The starting design is a 94-residue minibinder that lays its strands and loops across the sheet of a bacterial DUF4387 domain-containing protein.

Target sequence: MTTQKLSELAKTIRSKNAGVNKITFDIIFRDGATYERVKRSRVLTREGMAGLFRIPPERISDFVEYDPGYAIKFTIYRLRPSGSAGDGDIFGAQQYAPLLDLPIPA

Starting binder: LSLEEIIEFLRENFPEELEEEEEFEFSDSSSDDEHIAIFPDSDDDDDDGEYDVTIWAQGGNDLYLFDFQFYGYSRLRNSIEILYDYFGDFDVFR

Folding the sequences together gives this model.
Amino acid sequence: MTTQKLSELAKTIRSKNAGVNKITFDIIFRDGATYERVKRSRVLTREGMAGLFRIPPERISDFVEYDPGYAIKFTIYRLRPSGSAGDGDIFGAQQYAPLLDLPIPA
Amino acid sequence: LSLEEIIEFLRENFPEELEEEEEFEFSDSSSDDEHIAIFPDSDDDDDDGEYDVTIWAQGGNDLYLFDFQFYGYSRLRNSIEILYDYFGDFDVFR
């Protein structure tokens, strides 16, 4: 049995601030077959992302499967506002790291 | 409205708000038609200053991502009205 890392299947994985209170993530696949395979795995779901980031599902403000772009976009509320004390990633550009090694079944 | 016309409109009308754009080319096409999606990433009622909006324009094998930042609620609202008047029919996610 073979799994592949999300970083190996995605064309791009990025994150950025969504205002001061949220971080948005974009996962874009190279073709429709890869996108549909990842969706069918049910690893990238609202519940799956809540588990990965160790947050209650209520902290996921948006979860979108954007079929025309072969993309999944979701947004989470930060624990601390961007730029506040204790924030090590002011621009939100490093928050996608837990996604890179996420195993996706074949 | 062609993908090229959409891209040129966004570049011409919001040059100061455009922070980043990125093009992705796919190996296949998801649809015969062009698709525009607007993602108002920031909450409207959380910030009087800067509002983050992502616009995705897809046509054929291509997807363009535009990251915009609008300063002030009035500028954001006017800009969304311009987009609505120009495109007429687009998806707003949230």
């Amino acid at each position: 049995m073979t799994t592949q890392k999300l970083s190996e299947l995605a064309k791009t994985i990025r994150s950025k601030n969504a205002g001061v209170n949220k971080i948005t993530f974009d996962i874009i696949f190279r073709d429709g077959a890869t996108y549909e395979r990842v969706k069918r795995s049910r690893v990238l779901t609202r519940e799956g992302m809540a588990g990965l980031f160790r947050i209650p599902p209520e902290r996921i403000s948006d979860f979108v499967e954007y079929d025309p772009g072969y993309a999944i976009k979701f947004t989470i509320y930060r624990l601390r506002p961007s730029g506040s004390a204790g924030d090590g990633d002011i621009f939100g550009a490093q928050q996608y790291a837990p996604l890179l090694d996420l195993p996706i079944p074949a | 409205l062609s993908l090229e016309e959409i891209i040129e409109f966004l570049r011409e009308n919001f040059p100061e708000e455009l922070e980043e754009e990125e093009e992705f080319e796919f190996s296949d096409s998801s649809s015969d038609d062009e698709h525009i999606a607007i993602f108002p990433d920031s909450d409207d009622d959380d910030d009087d200053g800067e509002y983050d909006v992502t616009i995705w324009a897809q046509g054929g094998n291509d997807l363009y991502l535009f990251d915009f930042q609008f300063y002030g609620y009035s500028r954001l609202r006017n800009s969304i009205e311009i987009l609505y008047d120009y495109f007429g029919d687009f998806d707003v996610f949230r």

The binder's Phe24, Phe39, Trp56 and Phe93 cover a surface that includes target Ile28, Val64 and Tyr66. Its loop from Phe26 to Ser30 lies against target Arg30 and the stretch from Pro68 to Tyr70, while its Asp41, Asp43 and Asp67 pair with basic target side chains. All structures and binding changes described here are computed, and none has been confirmed by measurement. Each variant is built on the baseline, the best design up to that point.

F24K replaces a first-strand phenylalanine that rests on target Lys11, Thr12 and Ile28. Against the baseline, it is predicted to leave binding about the same, and it is not kept. The lysine still lies along Lys11 and Thr12 and hydrogen-bonds to the latter, which may offset losing Ile28.

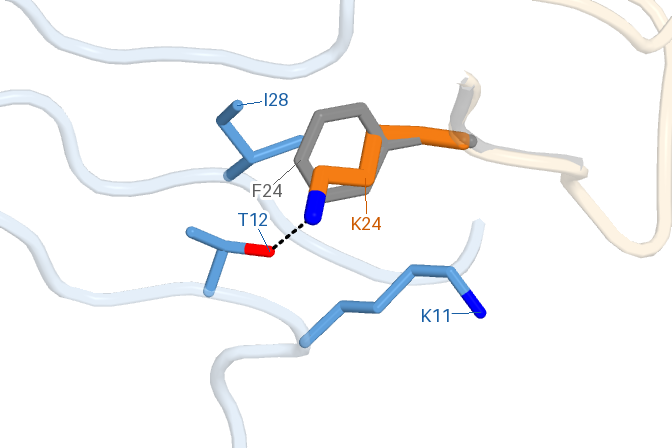
F24K beside target Lys11, Thr12 and Ile28, with the old side chain in gray, the new one in orange and target residues in blue. Throughout, dashed lines are the polar contacts of just the one model drawn; the text counts only contacts that most of the models share.

I36L alters a second-strand residue that only grazes target Tyr66. In the modelling it appears to be neutral, so Ile36 stays. Leucine is just as far out of reach, and probably neither isomer contributes much.

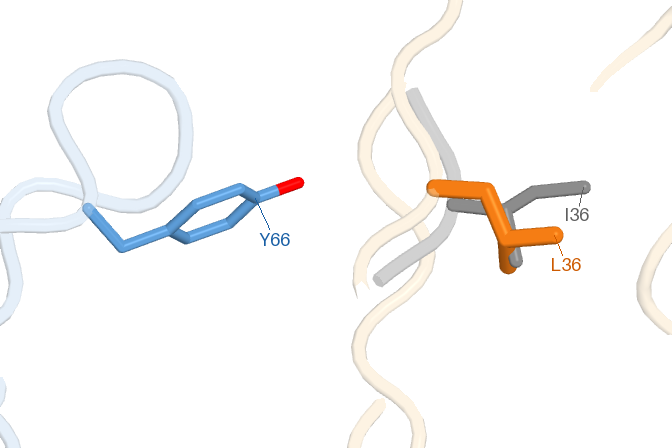
I36L near target Tyr66.

Consider F26H with L63H. Binder Phe26 sits against target Ile28, Arg30, Gly69 and Tyr70, and Leu63 against Gly69. The pair is predicted to hurt binding and is dropped. Both histidines hydrogen-bond to target backbone, but His26 leaves Ile28 and Gly69, and binder Ser30 loses its hold on target Pro68. The polar bonds may not repay the lost nonpolar packing, though neither mutation can be blamed separately.

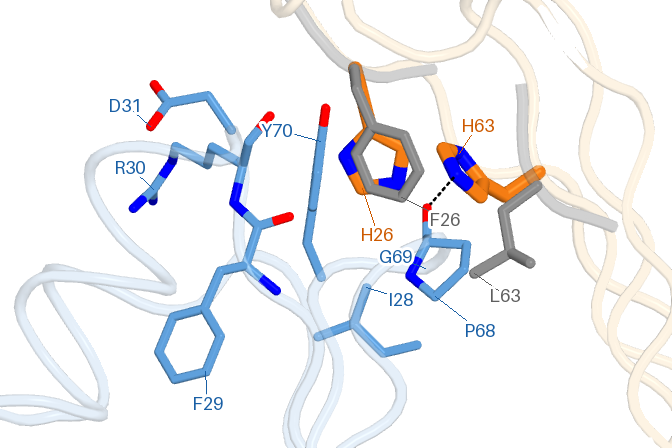
F26H and L63H among target Ile28, Phe29, Arg30 and Pro68 to Tyr70.

The binder is changed by W56F, at a third-strand tryptophan touching target Asp26, Tyr66 and Ala71. What follows is a predicted enhancement, and this becomes the baseline. Phenylalanine touches only Tyr66, while binder His35 now packs on that tyrosine and hydrogen-bonds to it. The smaller ring may let its neighbors settle closer while keeping the site aromatic.

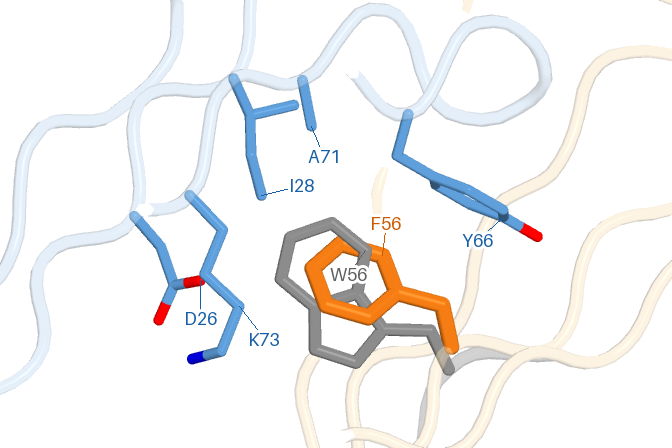
W56F with target Asp26, Ile28, Tyr66, Ala71 and Lys73.

S27D changes a loop serine that, in this baseline, just brushes target Arg30 and Asp31. The computed outcome is essentially no change, and Ser27 stays. The aspartate packs against Arg30 and forms a backbone-to-backbone hydrogen bond with it, but also brings its negative charge near Asp31. These effects may cancel.

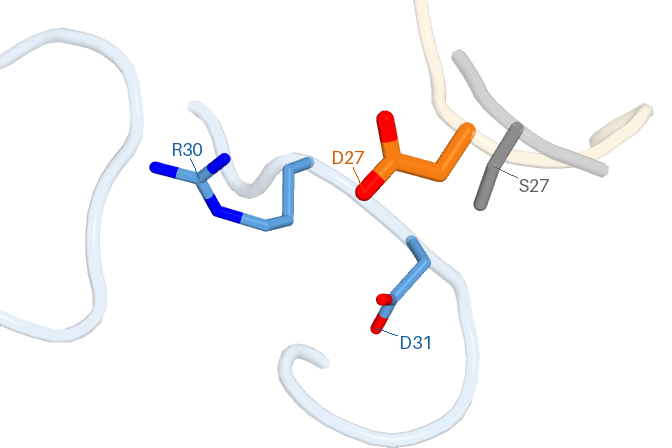
S27D beside target Arg30 and Asp31.

F26W and F56K replace the binder's ring against target Ile28, Arg30, Gly69 and Tyr70 and its ring against Tyr66. The prediction puts this variant far behind the baseline, and it is discarded. No reliable bound arrangement emerges, so there are no new contacts to read. Extra bulk at 26, a charge at 56, or both could be responsible.

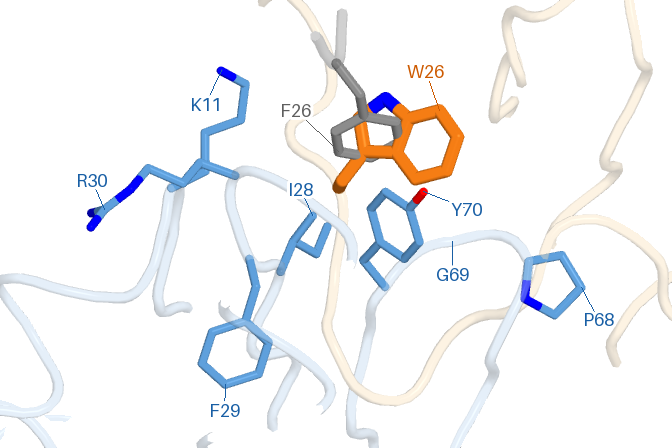
F26W laid onto the earlier design's pose, near target Ile28, Arg30, Gly69 and Tyr70.

E22H and P40L come together. Binder Glu22, on the first strand, scarcely reaches target Arg14, and Pro40, on the second, has no lasting target contact. The pair is predicted to make a better binder, and both are carried forward. His22 hydrogen-bonds to Arg14, Leu40 stays off the target, and binder Phe56 and Leu65 pick up target Ala71 and Ile28 respectively. The new bond may help, or removing proline may regularize the strand, but the two cannot be separated.

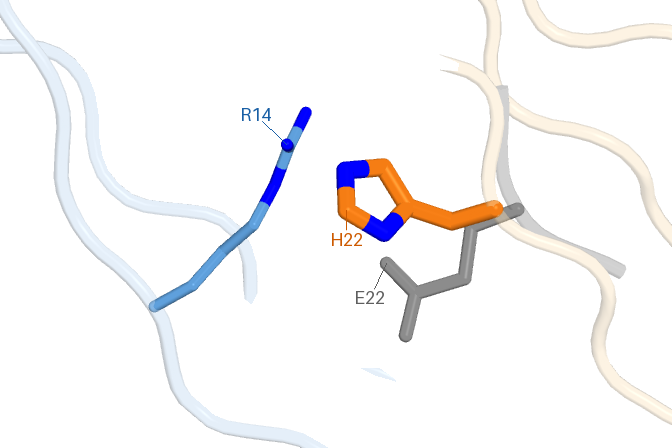
E22H beside target Arg14.

F56R replaces the ring now resting on target Tyr66 and Ala71. In the modelling it appears to compromise binding severely, and Phe56 stays. The binder has no dependable placement on the target. Arginine probably cannot shed its water cheaply on this largely nonpolar spot, and target Lys73 is nearby to repel it. The same reasoning would fit the earlier lysine.

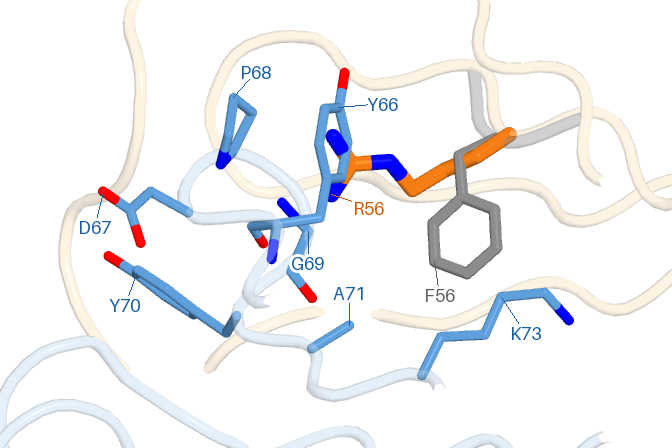
F56R laid onto the earlier design's pose, near target Tyr66, Ala71 and Lys73.

Take F26Y, S30R and F39L together. Binder Phe26 touches target Arg30, Gly69 and Tyr70, Ser30 packs and hydrogen-bonds at Pro68 and Tyr70, and Phe39 covers Val64, Tyr66 and Lys73. The set is expected to hurt binding greatly and is dropped. Tyr26 keeps its partners and adds a bond to the Gly69 backbone, the new arginine keeps hydrogen bonds but stops packing on Pro68, and Leu39 retains only Lys73. Thinner nonpolar packing is a plausible cause, though no single mutation is isolated.

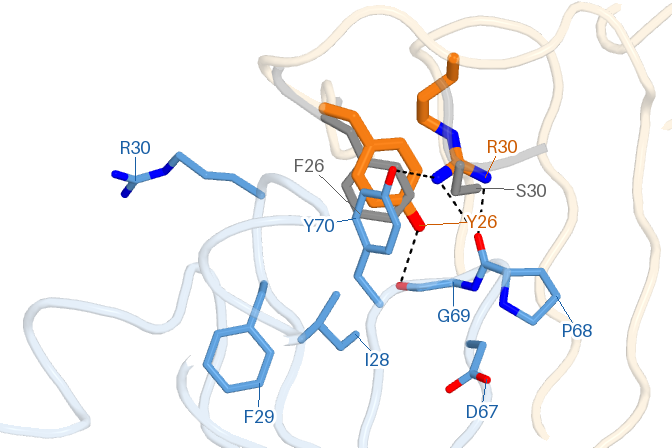
F26Y and S30R near target Arg30, Pro68, Gly69 and Tyr70.

The binder is changed by S42N, at a loop serine touching target Ala18. No net effect on binding is predicted, and Ser42 stays. Asparagine reaches both Ala18 and Gly19, while binder Asp41 loses its backbone hydrogen bond to target Lys22, perhaps an even trade.

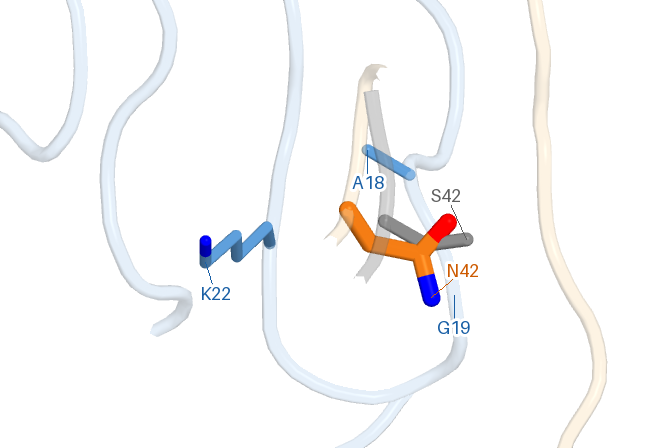
S42N with target Ala18, Gly19 and Lys22.

D67L replaces a fourth-strand aspartate that forms a salt bridge with target Arg14 and lies against Lys16. The computed outcome is a steep decline, so Asp67 stays. The modelling finds no convincing complex. Leucine is similar in shape but uncharged, so it probably leaves these basic side chains covered and without a counter-charge.

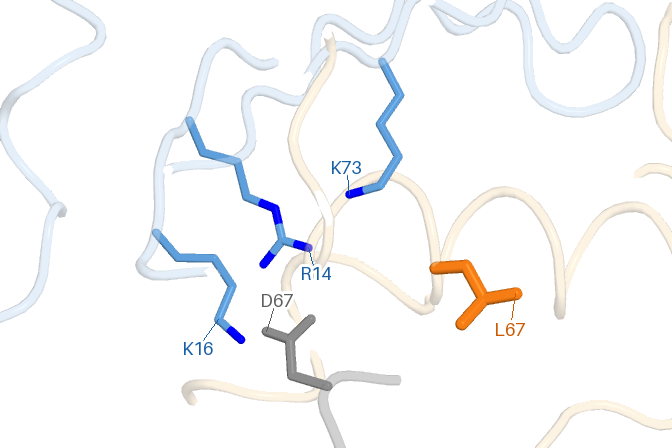
D67L laid onto the earlier design's pose, near target Arg14, Lys16 and Lys73.

H35R, E50H and Q58V all fall on binder strands. His35 and Gln58 both touch target Pro68, while Glu50 makes no regular contact. This variant is predicted to come out ahead, and it becomes the baseline. Arg35 and Val58 still touch Pro68, His50 stays clear, and binder Leu65 gains target Arg14 as His22 loses its bond to it. Valine suits both a strand and a proline neighbor, but the contacts do not clearly explain the gain or show which mutation supplies it.

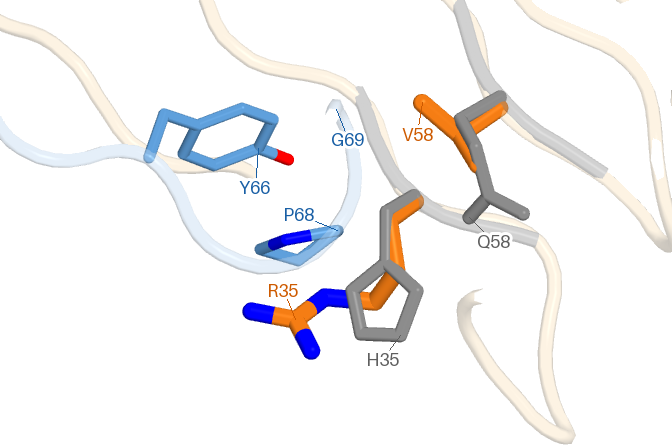
H35R and Q58V near target Tyr66, Pro68 and Gly69.

S29K and S42N alter two binder loops. Ser29 hydrogen-bonds through its backbone to target Tyr70, and Ser42 now bonds to the backbone of target Gly19. The pair is predicted to make a much poorer binder and is rejected. No trustworthy binding position is found. Because S42N alone was neutral on an earlier baseline, suspicion falls on the lysine.

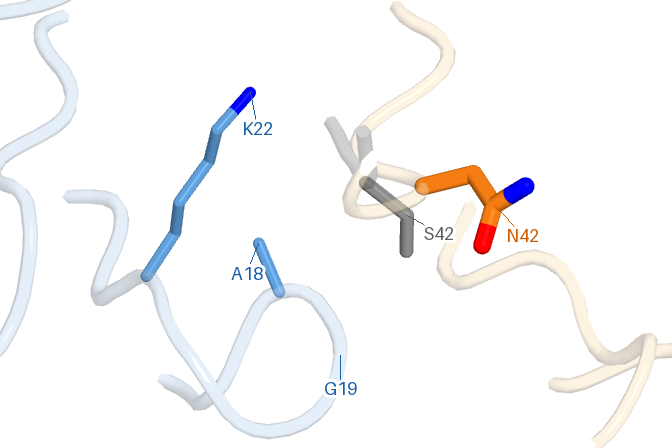
S42N near target Ala18, Gly19 and Lys22.

D91E lengthens a fifth-strand acid that barely reaches target Tyr66. In the modelling it appears to be neutral, and Asp91 stays. Glutamate hydrogen-bonds to the tyrosine, but such a peripheral bond may be worth little more than the bonds to water it replaces.

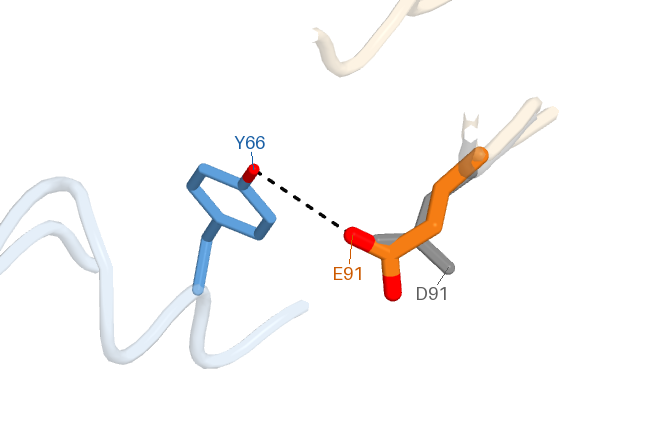
D91E beside target Tyr66.

Consider S29P with I36V. Binder Ser29 has its backbone bond to target Tyr70, and Ile36 skims Tyr66. The pair is not expected to change binding appreciably and is not kept. Proline preserves the backbone bond, and valine remains marginal. The serine hydroxyl therefore seems dispensable, provided the loop keeps its shape.

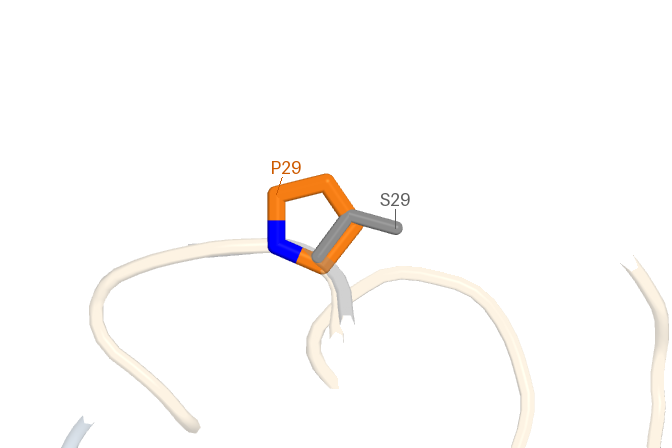
S29P, with no target residue close enough to be drawn.

The binder is changed by F26L, S29K and S42N. Phe26 lies against target Arg30, Gly69 and Tyr70, while the serines bond to Tyr70 and Gly19 respectively. What follows is a large predicted impairment, and the baseline stands. None of the new residues holds a consistent contact, and binder Asp28 and Ser30 lose hydrogen bonds to target Tyr70 and Pro68. The loop from 26 to 30 seems to come away, whether through the lost ring, the lysine or both.

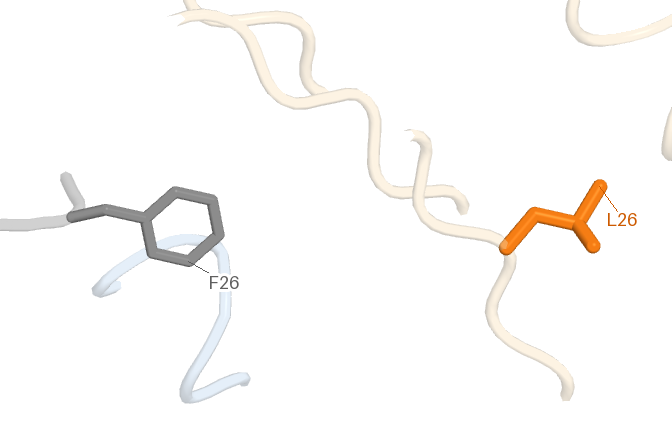
F26L with the old binder laid onto the new pose, and no target residue close enough to be drawn.

D28K, S42R and D46Y are all loop mutations. Binder Asp28 packs on target Asp31 and Tyr70 and hydrogen-bonds to Tyr70 and the Gly32 backbone. Ser42 bonds to target Gly19, and Asp46 has no stable contact. The computed outcome is a sharp decline, and the set is discarded. The binder cannot be placed with confidence. Losing the Asp28 bonds could explain this, as could adding positive charge against a basic surface.

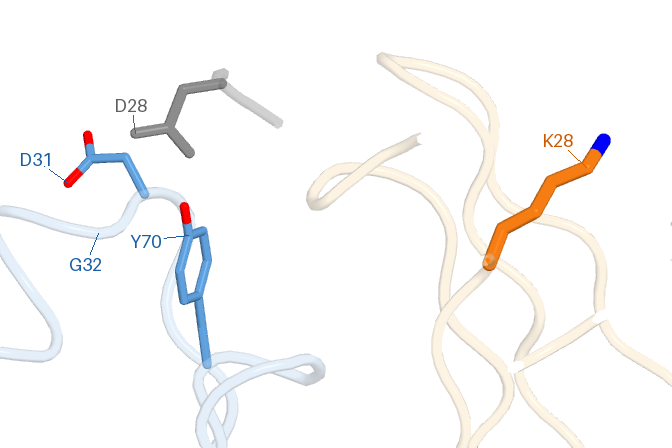
D28K laid onto the earlier design's pose, near target Asp31, Gly32 and Tyr70.

F39L, by itself, replaces the second-strand ring covering target Val64, Tyr66 and Lys73. It is predicted to come out behind the baseline, so Phe39 stays. Leucine keeps Val64 and Lys73 but misses Tyr66, suggesting that the ring's reach matters. This may account for part of the larger loss seen when it accompanied F26Y and S30R.

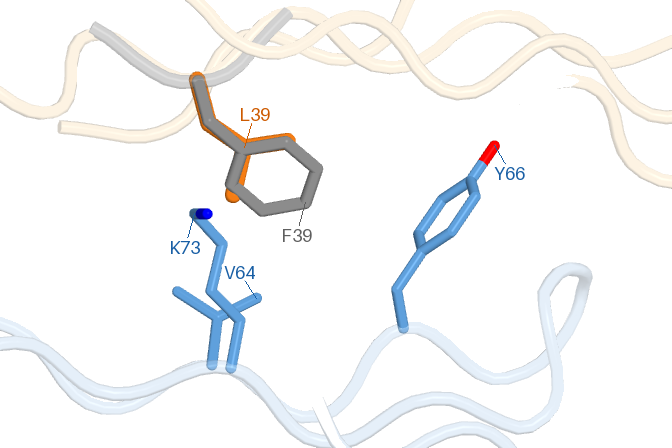
F39L with target Val64, Tyr66 and Lys73.

S29K and Y71K replace the serine whose backbone bonds to target Tyr70 and a fourth-strand binder tyrosine with no persistent contact. The pair is predicted to make a far poorer binder and is not kept. Neither lysine engages the target, and binder Phe26, Ser27 and Asp28 all lose contacts. Every variant containing S29K fares badly while proline is tolerated, which suggests that a long, positive side chain unsettles this loop, although S29K never appears alone.

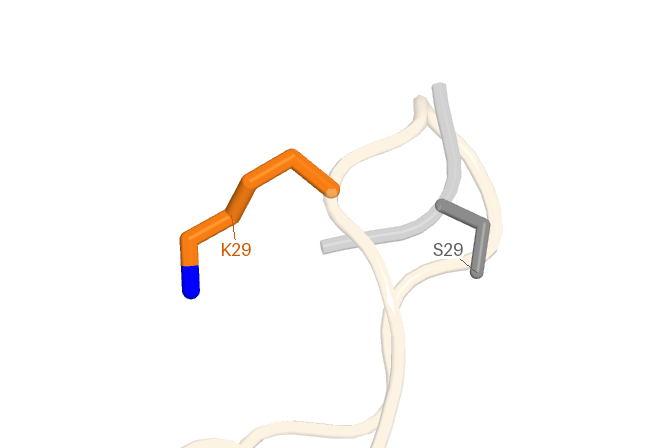
S29K with the old binder laid onto the new pose, and no target residue close enough to be drawn.

The best design carries E22H, H35R, P40L, E50H, W56F and Q58V. It is predicted to bind far better than the start, with a confidently modelled interface.

Final binder: LSLEEIIEFLRENFPEELEEEHEFEFSDSSSDDERIAIFLDSDDDDDDGHYDVTIFAVGGNDLYLFDFQFYGYSRLRNSIEILYDYFGDFDVFR

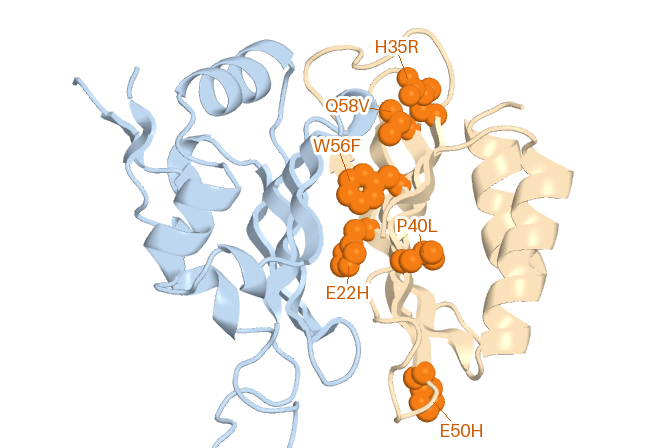
The whole final complex, with the target in pale blue, the binder in pale orange and side chains that differ from the start as orange spheres.

The predictions favor aromatic cover for target Val64, Tyr66 and Ala71. At binder position 56, phenylalanine does better than tryptophan, and a positive charge should be avoided. At 39, phenylalanine does better than leucine. Arg35 and Val58 against target Pro68 belong to the favored design, as do His22, Leu40 and His50, though each arrives as part of a group.

The predictions also favor acids facing the target's basic residues. The clearest case is binder Asp67 against target Arg14 and Lys16. Binder Asp41 and Asp43 pair with target Lys16, Lys22 and Lys73, but are never varied.

Against target Arg30 and Pro68 to Tyr70, the favored binder loop keeps Phe26, the hydrogen-bonding Asp28, serine or proline at 29, and Ser30. Every variant that replaces Phe26 or puts lysine or arginine at 28 to 30 is predicted to lose ground, though always alongside other mutations. Binder positions 24, 27, 36, 42 and 91 tolerate some substitutions, and the extra hydrogen bonds seen at 24, 27 and 91 bring no predicted gain.